# A minibinder against a PilT domain protein

The surface covered by this 94-residue minibinder was largely helical, with hydrophobic side chains set among polar and charged ones. It belonged to a PilT domain protein from Bacillota. Every structure here was modelled, and every verdict on binding is a prediction from those models rather than a measurement.

Target sequence: MTIADFLKVYKKIGFDTNIFIAVFAQEPIGARVLPIIDAVGNKETHEIWTSVLAFSECSVRPYREANWNALDQVKLMFQMPNLTAYHIDEEIAEEAAKLRAAYNVKMPDALIAATAIVKGADVLLTNDYELSAIREISVVRLDELCQ

Starting binder: GPWEVNEELVLRLLKANLKHLRTKYANNPDAEIVIEVRKADPDDRKLEPGGPNPYVIITLDAKHPDGTRTREEVKSPKMMTEAEAEELLRATLQ

This is the structural model for those sequences.
Amino acid sequence: MTIADFLKVYKKIGFDTNIFIAVFAQEPIGARVLPIIDAVGNKETHEIWTSVLAFSECSVRPYREANWNALDQVKLMFQMPNLTAYHIDEEIAEEAAKLRAAYNVKMPDALIAATAIVKGADVLLTNDYELSAIREISVVRLDELCQ
Amino acid sequence: GPWEVNEELVLRLLKANLKHLRTKYANNPDAEIVIEVRKADPDDRKLEPGGPNPYVIITLDAKHPDGTRTREEVKSPKMMTEAEAEELLRATLQ
């Protein structure tokens, strides 16, 4: 699937934490996320839906290293237009428990996936092979996107 | 090692936020809008006052006819001068 085809099919895109990390850490695969960022923030044709947990997870390393410019980069990402970081409420927490029970995914992953499911995202984008087992939402791995 | 700032990402995010600020201006034609660029100082970073600051802050301050105010800030984590930030603002808001 090309990135262009992905953007044609899916409009409300759930982001797993490892997608943000791929971009912040400048992993080679993270370059595939930049056209998606453009579609969301610059073209405003798409949306990123994620959890406040993803903000927390992205902020750990900047705080640990006292790297305030890296932290400001995280904050700049999370203030981007058409990106929403949802709070974790009881409905999301209950869905996360169901996902963990069914698929044995780690609780942080379960909470992020549950957020996408409960809020009605079109797809969950992830780098985690194990999240592909989730059937309650379309799951696409970043390594499945080319161009 | 520590994460270095992804400059390509940062430029995309700055453009997106500045374009969003322009859209807010277009939606409030009767508002008095001031957009300013300034060098960041220690007070702009409340949590870690001794650490490095962002280089510039771009502020939109809008006074609406009903007396309410809209204030928004974009902090650049990328090394840039006030002049470079003003050029980015001008190029983006045309």

Each design was compared with the parent sequence, meaning the best found up to that point. Mutations always refer to the binder.

## The first helix and nearby loops

The first design combined E4→K, R12→N, L14→I and Y55→F. Binder E4 had hydrogen-bonded through its backbone to target Q26, R12 had formed a salt bridge with target D38, L14 had touched target L76, and Y55 had grazed target N69. Under these mutations, predicted binding was about the same. The Q26 and L76 contacts survived, while the salt bridge disappeared, suggesting that it was dispensable.

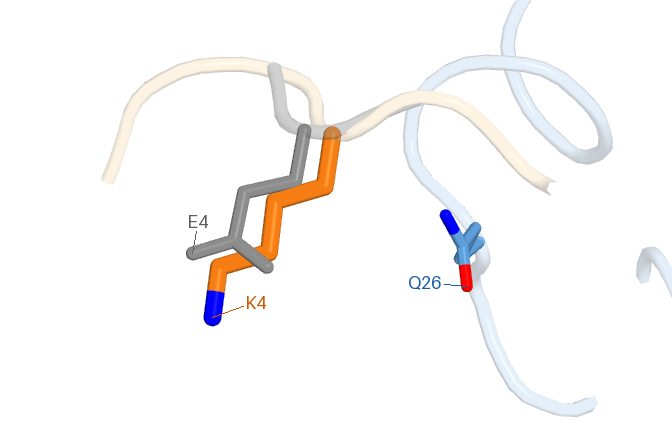
E4→K beside target Q26, with the old side chain gray, the new one orange and target residues blue. In every panel, a dashed line is a polar contact in that particular model; the text counts only contacts that most of the models share.

Next came R12→I and H20→F, the histidine having rested on target P81. The binder was predicted to bind much as before. I12 lay against target L34, I37 and D38, and F20 stayed on P81. Hydrophobic contact may have offset the lost charge pair.

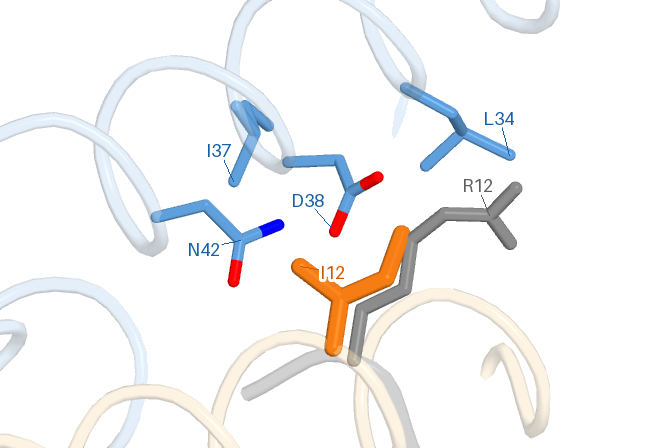
R12→I with target L34, I37, D38 and N42.

R12→I and H20→F were then joined by R45→K and T59→I. Binder R45 had touched target W68, while T59 had no lasting contact. Predicted binding rose sharply, and this became the parent sequence. Neither K45 nor I59 held onto the target, although binder V5 gained a backbone hydrogen bond to target Q26. The added pair evidently mattered in this combination, but the contacts did not explain so large a gain.

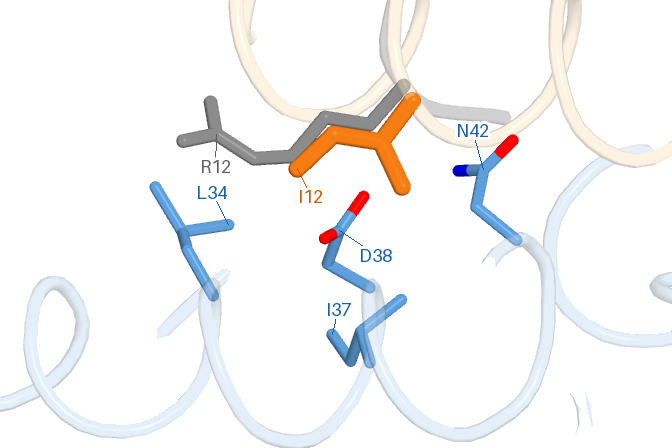
R12→I among target L34, I37, D38 and N42.

P49→A removed a proline that had touched target Y63, and M80→Y changed a binder residue off the interface. This variant was predicted to be a stronger binder and became the parent sequence. Neither new side chain engaged the target, but binder K46 now met target W68, and binder K78 hydrogen-bonded through its backbone to target N69. The loops may have settled differently.

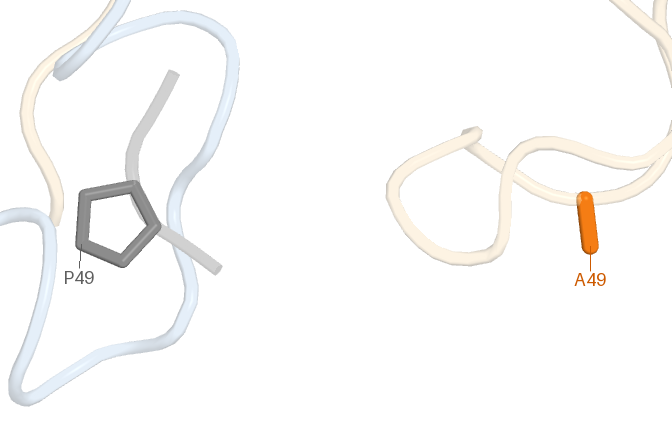
P49→A, with the old binder laid onto the new pose and no target residue close enough to draw.

## The surface from target V23 to M80

The following design carried N6→L, L9→M, L13→T and K46→M. Binder N6 had hydrogen-bonded to the backbone of target V23; L9 had contacted target V23, F24, L34, I37 and Q73; L13 had covered target L76, M77 and M80; and K46 had met target W68. The computed result was weaker binding. L6 could not donate the side-chain hydrogen bond, M9 missed L34 and I37, T13 missed M77, and M46 left W68. Any of these losses could have contributed.

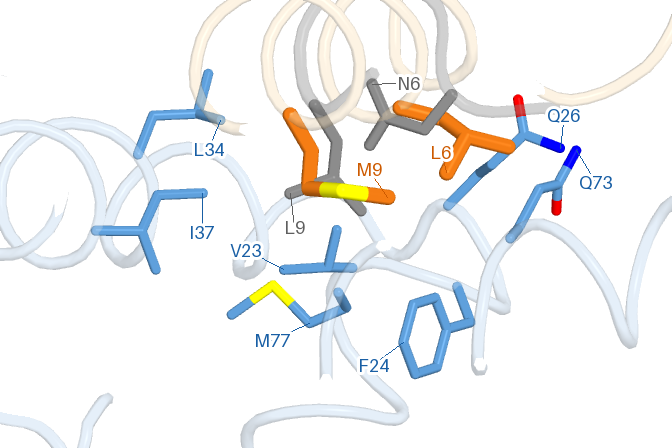
L9→M and N6→L with target V23, F24, Q26, L34, I37, Q73 and M77.

L9→Y came with N17→M, V74→N and K78→H. Besides L9's hydrophobic contacts, these affected N17's contact with target P81, V74's slight contact with target L76 and Q79, and K78's salt bridge to target D72. Under these mutations, predicted binding was far worse. Y9 hydrogen-bonded to the backbone of target Q73 but lost L34 and I37, and the salt bridge vanished. Tyrosine may have fitted the leucine's site poorly, though it was not tested alone.

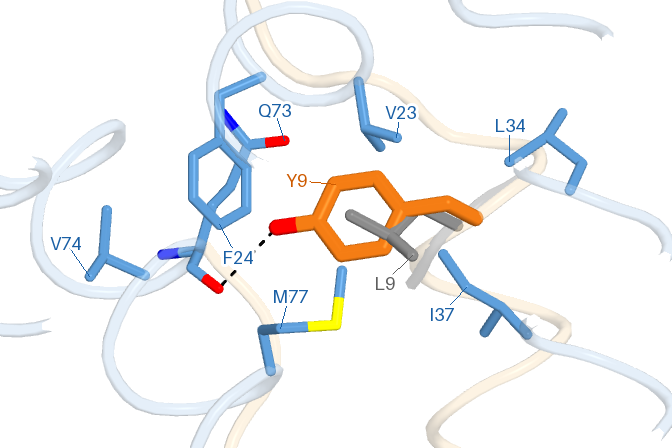
L9→Y with target V23, F24, L34, I37, Q73, V74 and M77.

P2→I and L13→M replaced a proline that skimmed target R61, E65 and N67, and the leucine over target L76, M77 and M80. The binder was now expected to bind less readily. M13 kept the same partners, while I2 had none. Leucine's branched shape or proline's rigidity may have been missed.

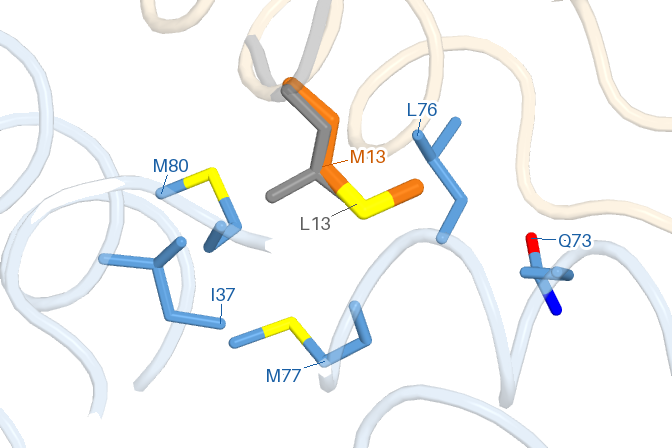
L13→M with target I37, Q73, L76, M77 and M80.

## The rim and the end of the first helix

E4→K was paired with E32→R. Of the two glutamates, only E4 had reached the target, at Q26. Predicted binding stayed put. K4 kept that hydrogen bond, which used the backbone and so presumably tolerated the charge reversal.

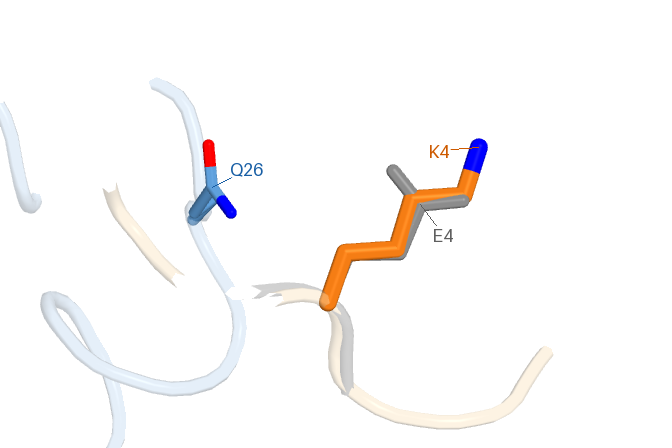
E4→K next to target Q26.

N17→D altered the residue against target P81, and E87→A one away from the interface. This variant was predicted to be about as effective as the parent sequence. D17 still touched P81, suggesting that the site could accept a negative charge.

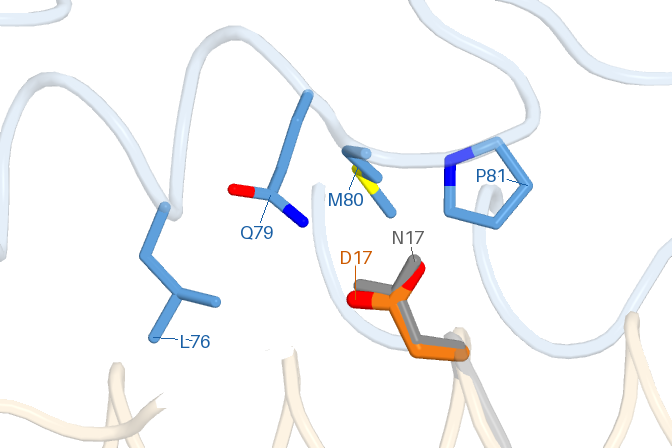
N17→D with target L76, Q79, M80 and P81.

I12→L and A16→F changed the isoleucine on target L34, I37 and D38 and the alanine on target G41. Computed binding was essentially unaltered. F16 spread across target I37, D38, G41, M80 and P81, but L12 kept only D38, and binder N6 and L9 lost their hold on target V23. Gains and losses may have cancelled.

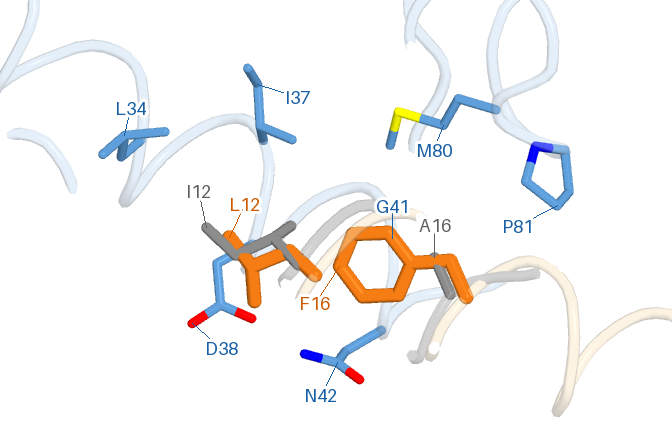
A16→F and I12→L with target L34, I37, D38, G41, N42, M80 and P81.

Another design combined E4→K, E8→P, N17→T and L89→K. The first three positions had met target Q26, L34 and P81, respectively; L89 lay off the interface. Under these mutations, predicted binding was largely unaffected. P8 and T17 only brushed their partners, so those contacts probably contributed little.

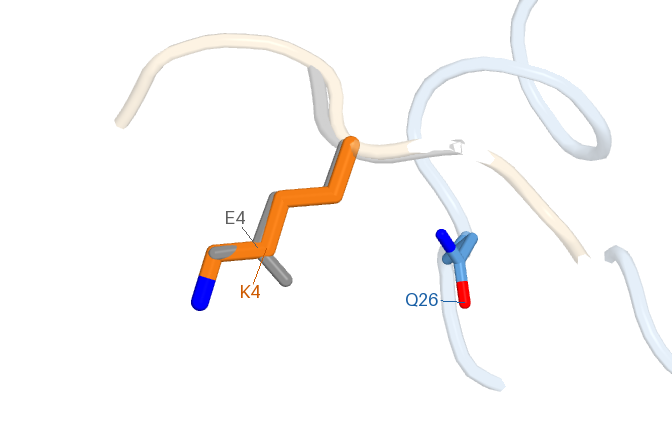
E4→K alongside target Q26.

N17→H and K78→R changed the residues facing target P81 and D72. The binder was expected to bind about as before. H17 also reached target Q79, while R78 kept the backbone bond to target N69 but lost the salt bridge. That charge pair, too, appeared nonessential.

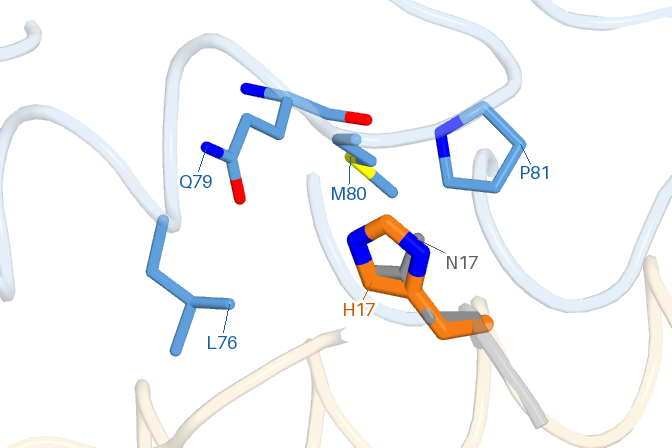
N17→H with target L76, Q79, M80 and P81.

E4→K and N17→I, at the contacts with target Q26 and P81, were combined with E48→K and K75→I. Binder E48 had no lasting partner, and K75 had grazed target L76 and Q79. Predicted binding fell steeply. K4 and I17 retained their contacts, though binder K46 left target W68. E4→K had been tolerated earlier, making the other mutations likelier causes, but the contacts gave no clear explanation.

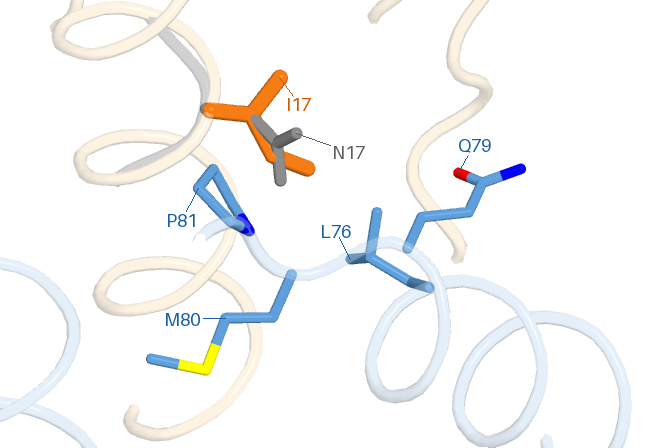
N17→I with target L76, Q79, M80 and P81.

## The N-terminal segment and the first helix

P2→Q, W3→D, V5→Q and I12→N were made together. Binder W3 had nestled among target I21, F24, A25, R61, P62 and A70, with P2 at the edge of that site. V5 had met target Q26 and N69, and I12 the patch around target L34. This variant was predicted to be a far weaker binder. D3 merely grazed target Q26, and the backbone bonds from binder G1 and E4 were lost. Replacing a large aromatic ring with a small charged group probably unseated the segment, although the other mutations may have shared the blame.

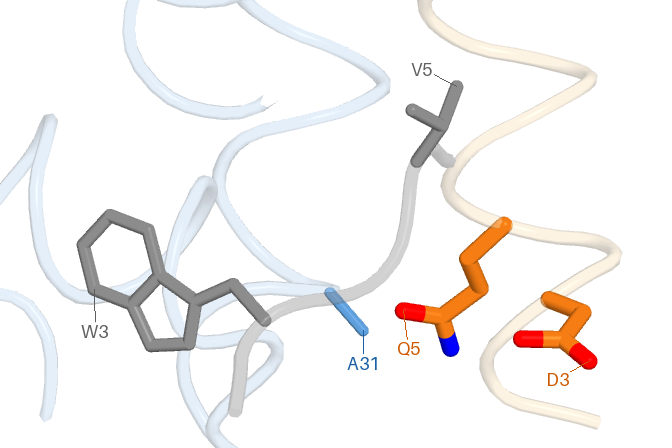
W3→D and V5→Q near target A31, with the old binder laid onto the new pose.

The last design carried L9→V, A16→M, K19→I and S76→T. Binder L9 had filled the site around target F24, A16 had touched target G41, K19 had hydrogen-bonded to the backbone of target N42, and S76 had brushed target L76. Computed binding was weaker. M16 gained neighbours, but V9 reached only target V23 and L34, and I19 lost the hydrogen bond. Valine was plausibly too short for its site.

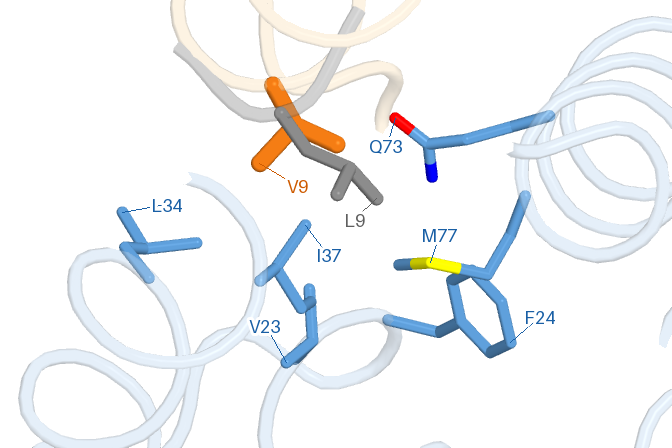
L9→V with target V23, F24, L34, I37, Q73 and M77.

## The whole interface

The best design carried R12→I, H20→F, R45→K, P49→A, T59→I and M80→Y. It was predicted to bind far better than the starting binder, with a confidently modelled interface.

Final binder: GPWEVNEELVLILLKANLKFLRTKYANNPDAEIVIEVRKADPDDKKLEAGGPNPYVIIILDAKHPDGTRTREEVKSPKMYTEAEAEELLRATLQ

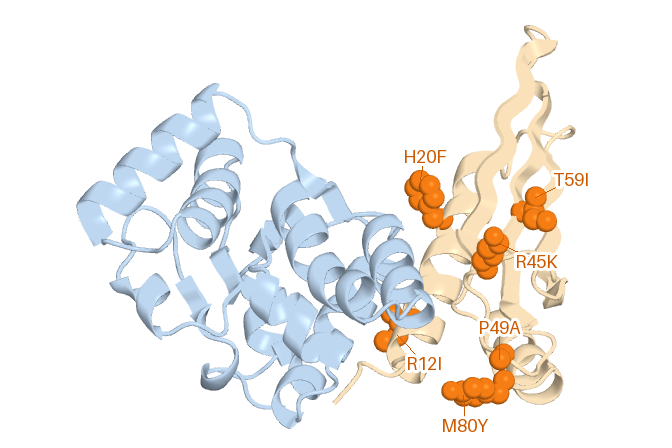
The final complex, with the target pale blue, the binder pale orange and side chains that differ from the start shown as orange spheres.

The predictions favored a large aromatic residue at binder position 3, between target F24 and P62, and leucines at positions 9 and 13, over the hydrophobic surface from target V23 to M80. Every design that replaced one of these fared worse, though always alongside other mutations. The favored design also kept polar N6 and K19 to bond with the target's backbone, I12 against target L34 and I37, and F20 on target P81.

Binder position 4 tolerated charge reversal, position 17 accepted several polar residues, and salt bridges to target D38 and D72 appeared optional. On this evidence, a binder should avoid a small charged residue at position 3, changes of size or shape at 9 and 13, and added bulk at 16 that comes at the expense of contacts around target V23 and F24.